# Fitting an antibody to a Paracoccus AsnC family regulator

How can an antibody grip a helix that exposes tyrosine rings beside acidic side chains, with an arginine on the adjoining loop? Rings offer surface to bury, while charged groups give up their water at a cost unless they find polar partners. This site on an AsnC family transcriptional regulator from Paracoccus poses both problems.

Target sequence, possibly a single domain: MRAVFVQFRCEPGRTYQVAEAIYDREVVSELYSTSGDFDLIAKVYIPEDQDVGRFLSDRLFDIPHISRTLTTMTFRAF

Starting antibody Fv: VH: EVQLQQSGAELVRPGALVKLSCKASGFTYKLLEDHWVKQRPEQGLELIGWIVPALGLIIYDPKFQDKASITADTSSNTAYLQLSSLTSEDTAVYYCARGRSLVLLYWGQGTTLTVSS VL: DIKMTQSPSSMSASLGESVTITCKASRDIDNYVSWYQQKPWKSPKTLIYYADKLADGVPSRFSGSGSGQDYSLTISSLESDDTATYYCLQNYDDLVTFGSGTKLELK

Backbone model:
């Protein structure tokens, strides 16, 4: 399992509904609201034998009312 | 079976503070909403606000932002509504409701608050 | 904020008739509307969610319809136990808002 961080920008007024949908997909370990250019940040554990882009698209990016995402890959935990 | 049990009726003086409770049982979902709704005598329903304890999210209707404080205790599966600086306008029945996706699926029995001078 | 204009404010009907209660939203709410029944001296009960989906245990003589800004609740084959106040609710955004209610009495 490897961790990636995904930030979500949501359509105005729809952040909670996106967060609820993300949580219901049962693929995120942590989910937070954030300030700045994005509304949410999620920590996602992905099996090491799976493509990150496809995994996220199949499980998260079909959720309505997401206007933008930013995926941050990780290399090493300290 | 889902059940919401609210605390008993309150009779209080103007200027006082009261804390109402709503204990839920029978839910298995991690992500649930607790809503608080006010109904004055012979009036309609109005939202006070809602909380999602799992997310630490609390939303208030602006009318109640300086009147109400919503909290929850996840270990006891209980939501709380605190009302401050009470006046006769706060005399009402207060309902809790639990749901998902902002649908108020299950309702408590209501708590009657009477503020008398 | 999204306003819900509910009509009529009150109505009377006879046993066995059908009635329709309407709610108009101040903007398109994409079927994010629910309907509640409150009998005298009782807490509200959920009837319909997502415009037309029946809540568990609700008889099929209750139905919801609509789209965009215009939604309705229809109660067919009225029974005396249907005497209640009915509320719509928009749950499109974070500040859910209720309609003003429709008081239904059976003649």
């Amino acid at each position: 399992m490897r961790a990636v961080f995904v930030q979500f920008r949501c359509e105005p007024g729809r952040t909670y509904q996106v967060a609820e949908a993300i949580y219901d997909r049962e693929v995120v370990s942590e989910l937070y609201s954030t300030s700045g250019d994005f509304d949410l940040i999620a920590k996602v554990y992905i099996p090491e034998d799976q493509d990150v882009g496809r995994f996220l698209s199949d499980r998260l990016f079909d959720i309505p009312h997401i206007s933008r995402t930013l995926t941050t890959m990780t290399f090493r935990a300290f | 079976e889902v059940q919401l049990q609210q605390s008993g009726a309150e009779l209080v003086r103007p200027g006082a503070l009261v804390k109402l409770s709503c204990k839920a049982s029978g839910f298995t979902y991690k992500l649930l909403e607790d809503h608080w709704v006010k109904q004055r005598p012979e009036q309609g329903l109005e939202l006070i606000g809602w909380i999602v304890p799992a997310l630490g999210l609390i939303i208030y209707d602006p009318k109640f932002q300086d009147k109400a404080s919503i909290t929850a205790d996840t270990s006891s599966n209980t939501a709380y509504l605190q009302l401050s600086s009470l006046t006769s306008e706060d005399t009402a029945v207060y309902y809790c409701a639990r749901g998902r996706s902002l649908v108020l699926l299950y309702w408590g029995q209501g708590t009657t608050l009477t503020v008398s001078s | 904020d999204i306003k819900m204009t509910q009509s009529p404010s009150s109505m009377s009907a006879s046993l066995g008739e059908s009635v329709t209660i309407t709610c108009k939203a101040s903007r398109d709410i994409d079927n994010y509307v629910s309907w509640y029944q409150q009998k005298p001296w009782k807490s509200p009960k959920t009837l319909i969610y997502y415009a037309d989906k029946l809540a568990d245990g609700v008889p099929s003589r209750f139905s919801g319809s609509g789209s965009g800004q215009d939604y309705s609740l229809t109660i067919s084959s009225l029974e005396s136990d249907d005497t209640a106040t009915y509320y719509c609710l928009q749950n499109y955004d974070d500040l859910v808002t209720f309609g003003s209610g429709t008081k239904l009495e059976l003649k």

Nothing here is measured: all structures are computed, and each outcome comes from how a model rates the interface. Numbering is sequential along each chain, and antibody residues are marked VH or VL.

Initially, VH E33, W50, V52, L55, L57 and L102 surround target Y16. VH L31 lies against target E20 and Y23, VH R100 and S101 engage the helix's acids, and VL Y32 and Y92 meet target R14. Each design is compared with the reference, the best so far, which changes only when beaten.

## Design 1: VH L57Y + VH R100N

What follows from a ring in CDR-H2 and a neutral amide in CDR-H3?

Prediction: The modelled interface deteriorates. VH L57 rests on target Y16 in the reference, and VH R100 forms salt bridges with target E20 and D24. The variant has no reliable placement. Asparagine cannot replace the charge pairing, but either edit could be responsible.

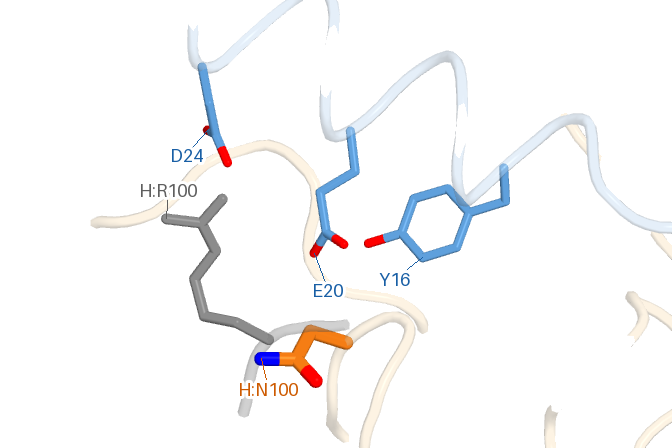
VH R100N near target Y16, E20 and D24, with the old side chain gray, the new one orange and target residues blue. Here and below, any dashes link polar atoms that lie close in one sampled model; the discussion ignores those that don't recur across predictions.

## Design 2: VH S101G

How does CDR-H3 respond to glycine in place of serine?

Prediction: Binding is predicted to weaken. VH S101 hydrogen-bonds to target E20 through both backbone and side chain, whereas the variant cannot be docked with confidence. Glycine lacks the hydroxyl and adds flexibility, and either change may loosen the hold on the acid.

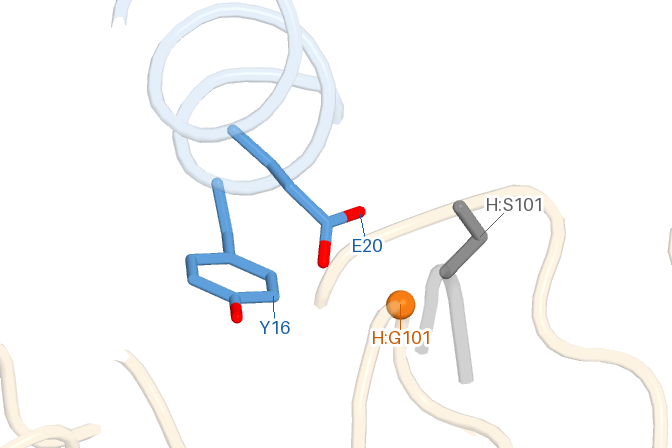
VH S101G with target Y16 and E20.

## Design 3: VH L31F

What happens when a CDR-H1 leucine becomes aromatic?

Prediction: The modelled interface improves. Leucine reaches target E20 and Y23; phenylalanine also covers Y16 and A19, and its backbone hydrogen-bonds to Y16. VH Y29 gains contact with target Y23, while VH L55 slips off Y16. The broad ring probably fills the space between the helix's tyrosines better. This becomes the reference.

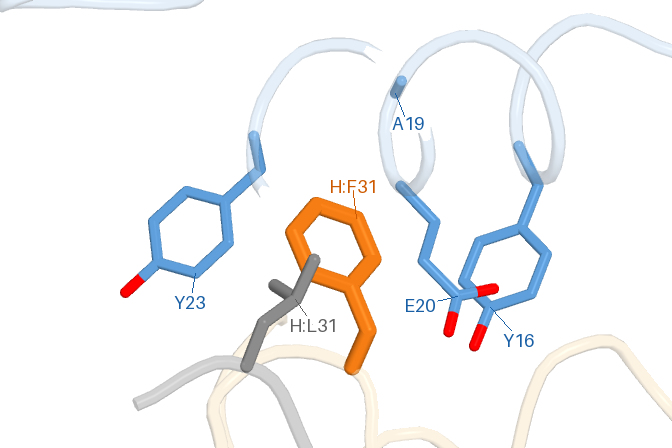
VH L31F with target Y16, A19, E20 and Y23.

## Design 4: VH E33Y + VH W50E

What if an acid and a ring trade places between CDR-H1 and CDR-H2?

Prediction: Predicted affinity falls. VH Y33 removes a like-charge approach to target E20 and hydrogen-bonds to it, but bonds to the backbone of target Y16 where glutamate bonded to the side chain. VH E50 scarcely reaches Y16, which tryptophan contacted, and VH F31 loses that tyrosine too. Disturbed packing around Y16 may outweigh the gains, though the edits cannot be separated.

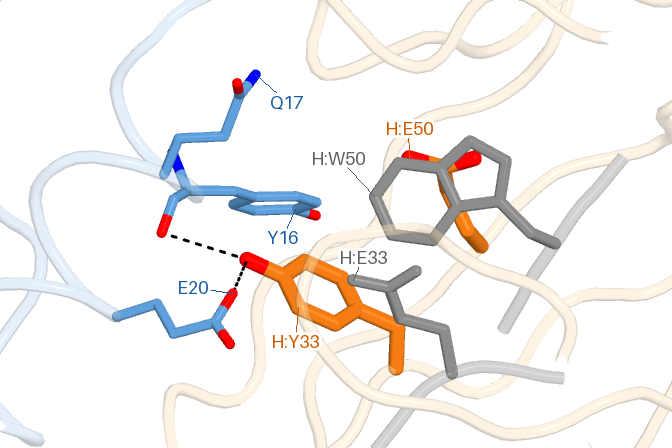
VH E33Y + VH W50E with target Y16, Q17 and E20.

## Design 5: VH A54L

Does a larger aliphatic side chain in CDR-H2 matter?

Prediction: The edit is predicted to stabilize the complex. Neither alanine nor leucine steadily touches the target here, although VH Y29 now lies against target E20 and hydrogen-bonds to it. The effect may be indirect; the contacts leave it unexplained. VH L54 joins VH F31 in the reference.

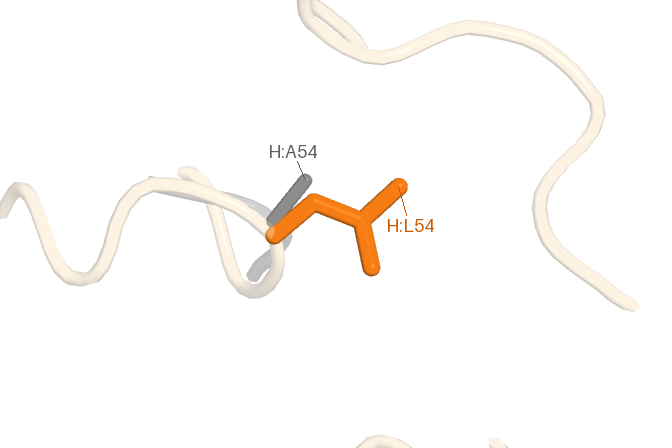
VH A54L, with no target residue near enough to draw.

## Design 6: VH F31L

How does the original leucine fare in this new background?

Prediction: It is inferior by the score. VH L31 keeps target E20 and Y23 but gives up Y16 and A19, and VH Y29 loses contact with E20 and Y23. New packing by VH L54, L55 and R100 evidently does not compensate, supporting the value of the ring's wider reach.

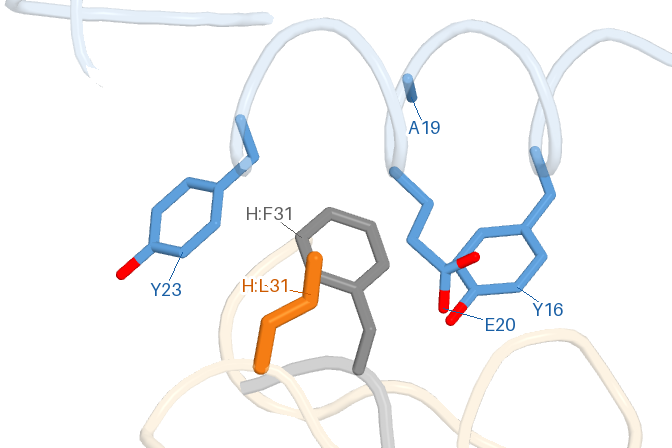
VH F31L with target Y16, A19, E20 and Y23.

## Design 7: VH Y29H

What does a smaller, more polar ring do in CDR-H1?

Prediction: Predicted affinity is about unchanged, so tyrosine stays. VH Y29 hydrogen-bonds to target E20 and D24 and touches Y23; histidine keeps only the Y23 contact. Those hydrogen bonds seem to add little, perhaps because water serves the acids equally well.

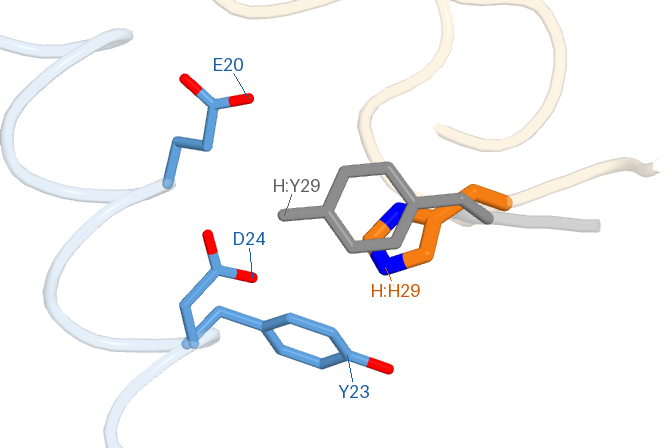
VH Y29H with target E20, Y23 and D24.

## Design 8: VH R100S + VL D94E

What comes of shortening a CDR-H3 side chain and lengthening one in CDR-L3?

Prediction: Predicted binding is much weaker. In the reference, VH R100 pairs with target E20 and D24, and VL D94 bonds backbone to backbone with target G13. No dependable arrangement emerges for the variant. Charge loss is a plausible cause, as in design 1, but again a second edit clouds it.

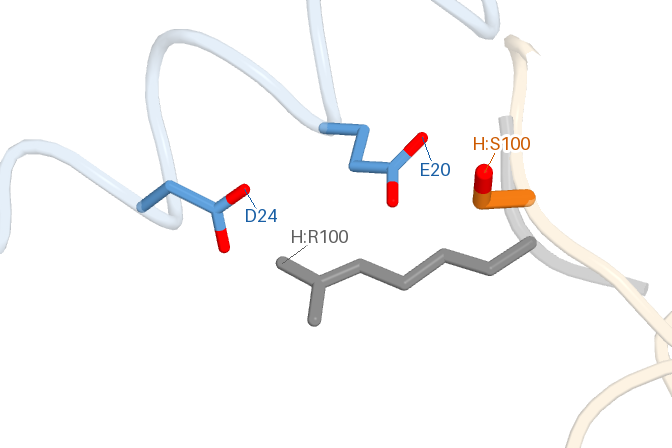
VH R100S near target E20 and D24, with the variant laid onto the reference's pose.

## Design 9: VH E33I

How does a hydrophobic residue compare with this CDR-H1 acid?

Prediction: The modelled interface deteriorates sharply. Isoleucine still touches target Y16 and removes the like charge near E20, but cannot keep glutamate's hydrogen bond to Y16. VH Y29 also loses target E20. Together with design 4, this suggests that bonding to the tyrosine's hydroxyl is worth the nearby repulsion.

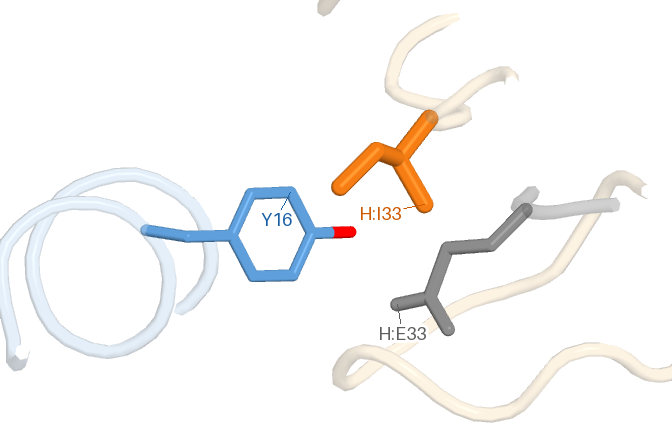
VH E33I with target Y16.

## Design 10: VL Y92D

What is the effect of an acid replacing a CDR-L3 tyrosine?

Prediction: Predicted affinity drops steeply. VL Y92 lies against target R14 and H65, hydrogen-bonds to E11, and uses its backbone to bond with R14 and Q17. Aspartate gains a salt bridge to R14 and keeps that backbone bond, but loses the rest as the antibody shifts. An exposed ion pair seems a poor substitute for the ring's broad contact.

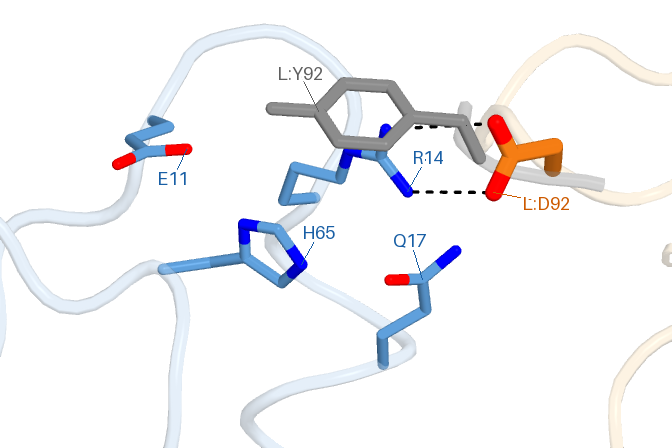
VL Y92D with target E11, R14, Q17 and H65.

## Design 11: VH F31D + VH V52L

What results from an acid in CDR-H1 and a longer side chain in CDR-H2?

Prediction: The pair is far inferior by the score. VH F31 and V52 both contact target Y16 in the reference, and the variant's position is uncertain. Aspartate would replace a ring with negative charge near target E20, though leucine might also crowd Y16.

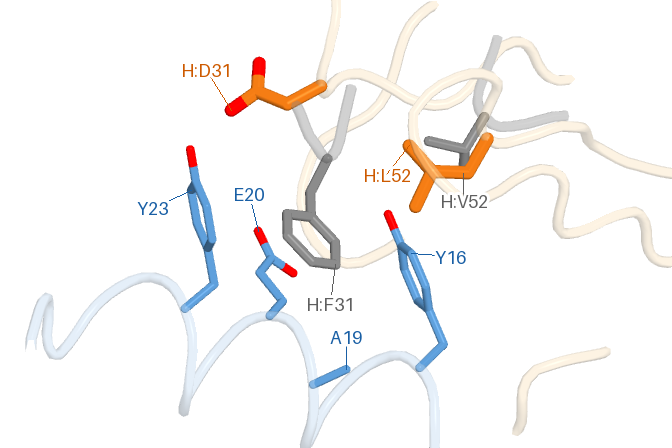
VH F31D + VH V52L near target Y16, A19, E20 and Y23, with the variant laid onto the reference's pose.

## Design 12: VH F31V + VL D94N

How do valine in CDR-H1 and an amide in CDR-L3 fare together?

Prediction: They are predicted to destabilize the complex greatly. Without a trustworthy model, neither VH F31's helix contacts nor VL D94's backbone bond to target G13 has a clear successor. Valine is probably too short to replace the ring, but the VL edit may contribute.

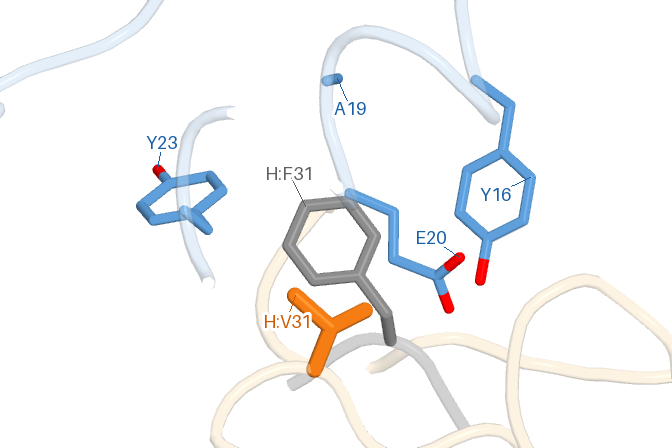
VH F31V with target Y16, A19, E20 and Y23.

## Design 13: VH W50Y + VH L55I

What do two conservative edits in CDR-H2 produce?

Prediction: The modelled interface improves greatly. The antibody shifts, and VH Y50 only grazes target Y16, which tryptophan contacted. Whereas VH L55 hardly reached Y16, I55 settles against target L31 and Y32 and bonds backbone to backbone with S33. VH L57 also meets target S33, VH L54 reaches Y23, and the VH S101 backbone bonds to Y16, while VH Y29 loses E20.

Isoleucine's branching favors an extended backbone, which may suit pairing with this target strand, and the smaller ring may permit the shift. Neither edit is isolated, and both enter the reference.

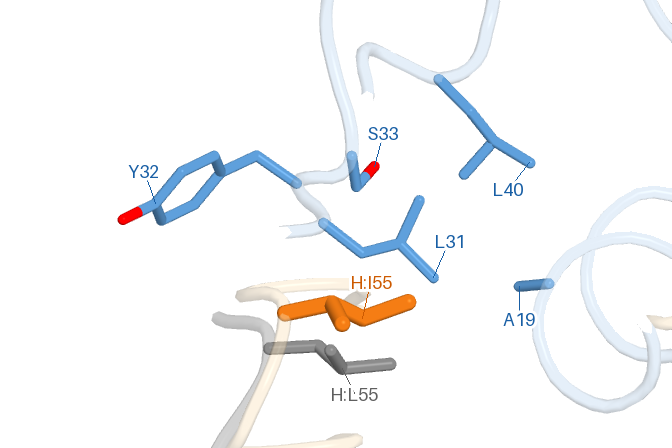
VH L55I with target A19, L31, Y32, S33 and L40, with the old binder laid onto the new pose.

## Design 14: VH F31V

What does valine alone do in the shifted arrangement?

Prediction: Binding is predicted to be far weaker. VH F31 spans target Y16, A19, E20 and Y23, while the valine variant finds no convincing fit. This edit suffices here, probably because it leaves that surface uncovered.

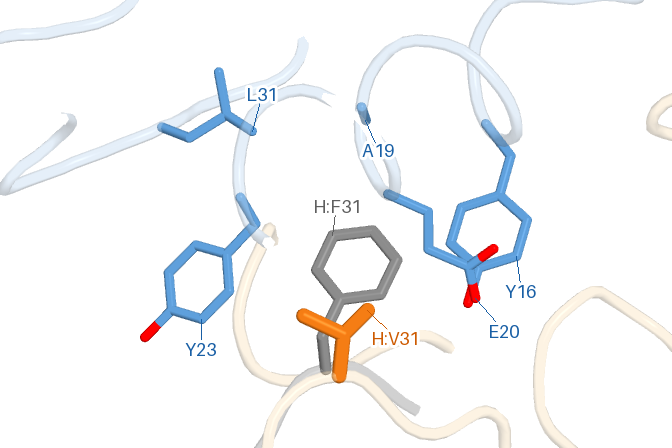
VH F31V with target Y16, A19, E20, Y23 and L31.

## Design 15: VH L57Q + VH S101A

What if CDR-H2 gains a polar group while CDR-H3 loses one?

Prediction: Predicted affinity falls sharply. VH L57 contacts target Y16 and S33 in the reference, and VH S101 bonds to Y16 and E20; the variant cannot be placed reliably. Losing the hydroxyl echoes design 2, but glutamine may also suit the tyrosine poorly.

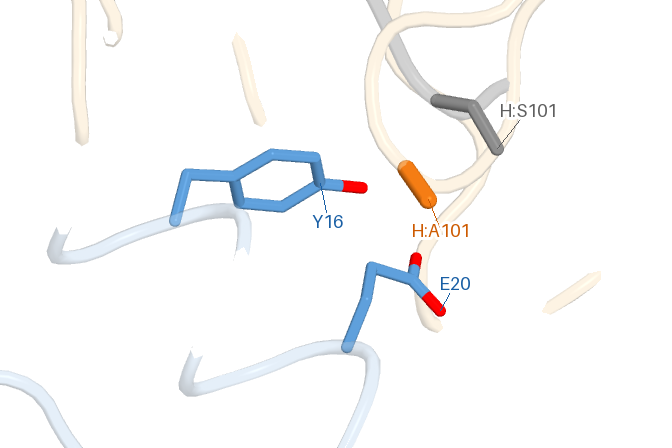
VH S101A with target Y16 and E20.

## Design 16: VH F31D

How does aspartate behave here without a second edit?

Prediction: The modelled interface deteriorates markedly. The ring's packing disappears, leaving VH D31 with a backbone bond to target Y16, while VH S101 loses its own bond to Y16. Added bonds from the CDR-H2 backbone to target S33 do not rescue it. Lost coverage is the likely cause, perhaps worsened by charge near target E20.

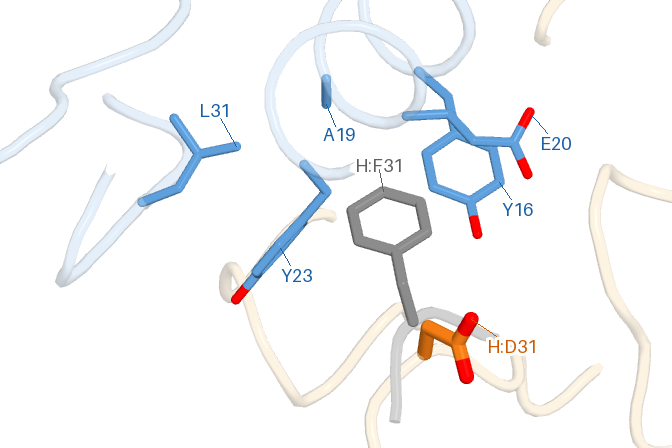
VH F31D with target Y16, A19, E20, Y23 and L31.

## Design 17: VH F31I

How does a branched hydrophobic side chain compare with the ring?

Prediction: Isoleucine is far inferior by the score. It keeps target Y16, E20 and Y23 but misses A19. VH S101 loses its bond to target Y16, and VH E33 comes close to the like-charged E20. Hydrophobicity alone appears insufficient; the ring's shape and reach probably matter.

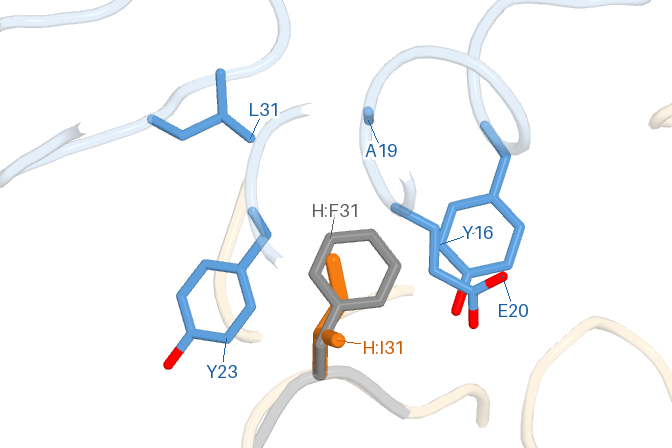
VH F31I with target Y16, A19, E20, Y23 and L31.

## What this target wants

The best is design 13, carrying VH L31F + VH W50Y + VH A54L + VH L55I. Its interface is confidently modelled, and its predicted binding is far stronger than the start's.

Final sequence: VH: EVQLQQSGAELVRPGALVKLSCKASGFTYKFLEDHWVKQRPEQGLELIGYIVPLIGLIIYDPKFQDKASITADTSSNTAYLQLSSLTSEDTAVYYCARGRSLVLLYWGQGTTLTVSS VL: DIKMTQSPSSMSASLGESVTITCKASRDIDNYVSWYQQKPWKSPKTLIYYADKLADGVPSRFSGSGSGQDYSLTISSLESDDTATYYCLQNYDDLVTFGSGTKLELK

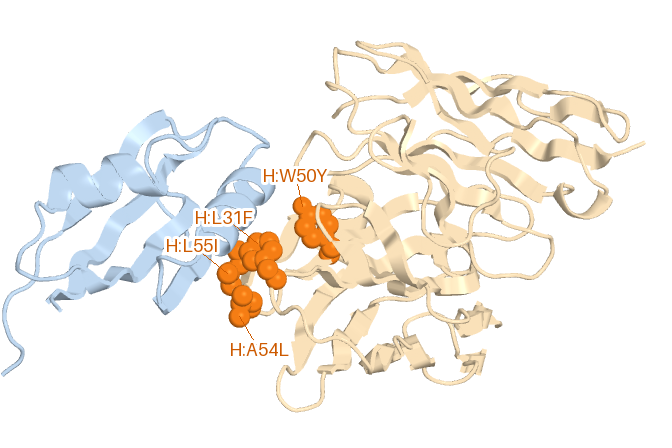
The final complex, with the target pale blue, the binder pale orange and side chains that differ from the start as orange spheres.

The predictions favor phenylalanine at VH 31, spanning target Y16, A19, E20 and Y23. Around Y16, they favor hydrophobic neighbors at VH 52, 57 and 102, none tested alone, and a hydrogen-bonding glutamate at VH 33. Target E20 suits serine at VH 101, and R14 suits tyrosine at VL 92, with VL D94 holding the adjacent backbone.

In CDR-H2, the favored combination is Y50, L54 and I55, extending contact to the target strand at L31 through S33. VH 29 tolerates either ring tried. Keeping VH R100 is prudent, although it is never edited alone and is not among the final model's main contacts.

The predictions argue against aliphatic or acidic residues at VH 31, removing the hydrogen-bonding groups of VH E33 or S101, and trading the VL Y92 ring for a salt bridge.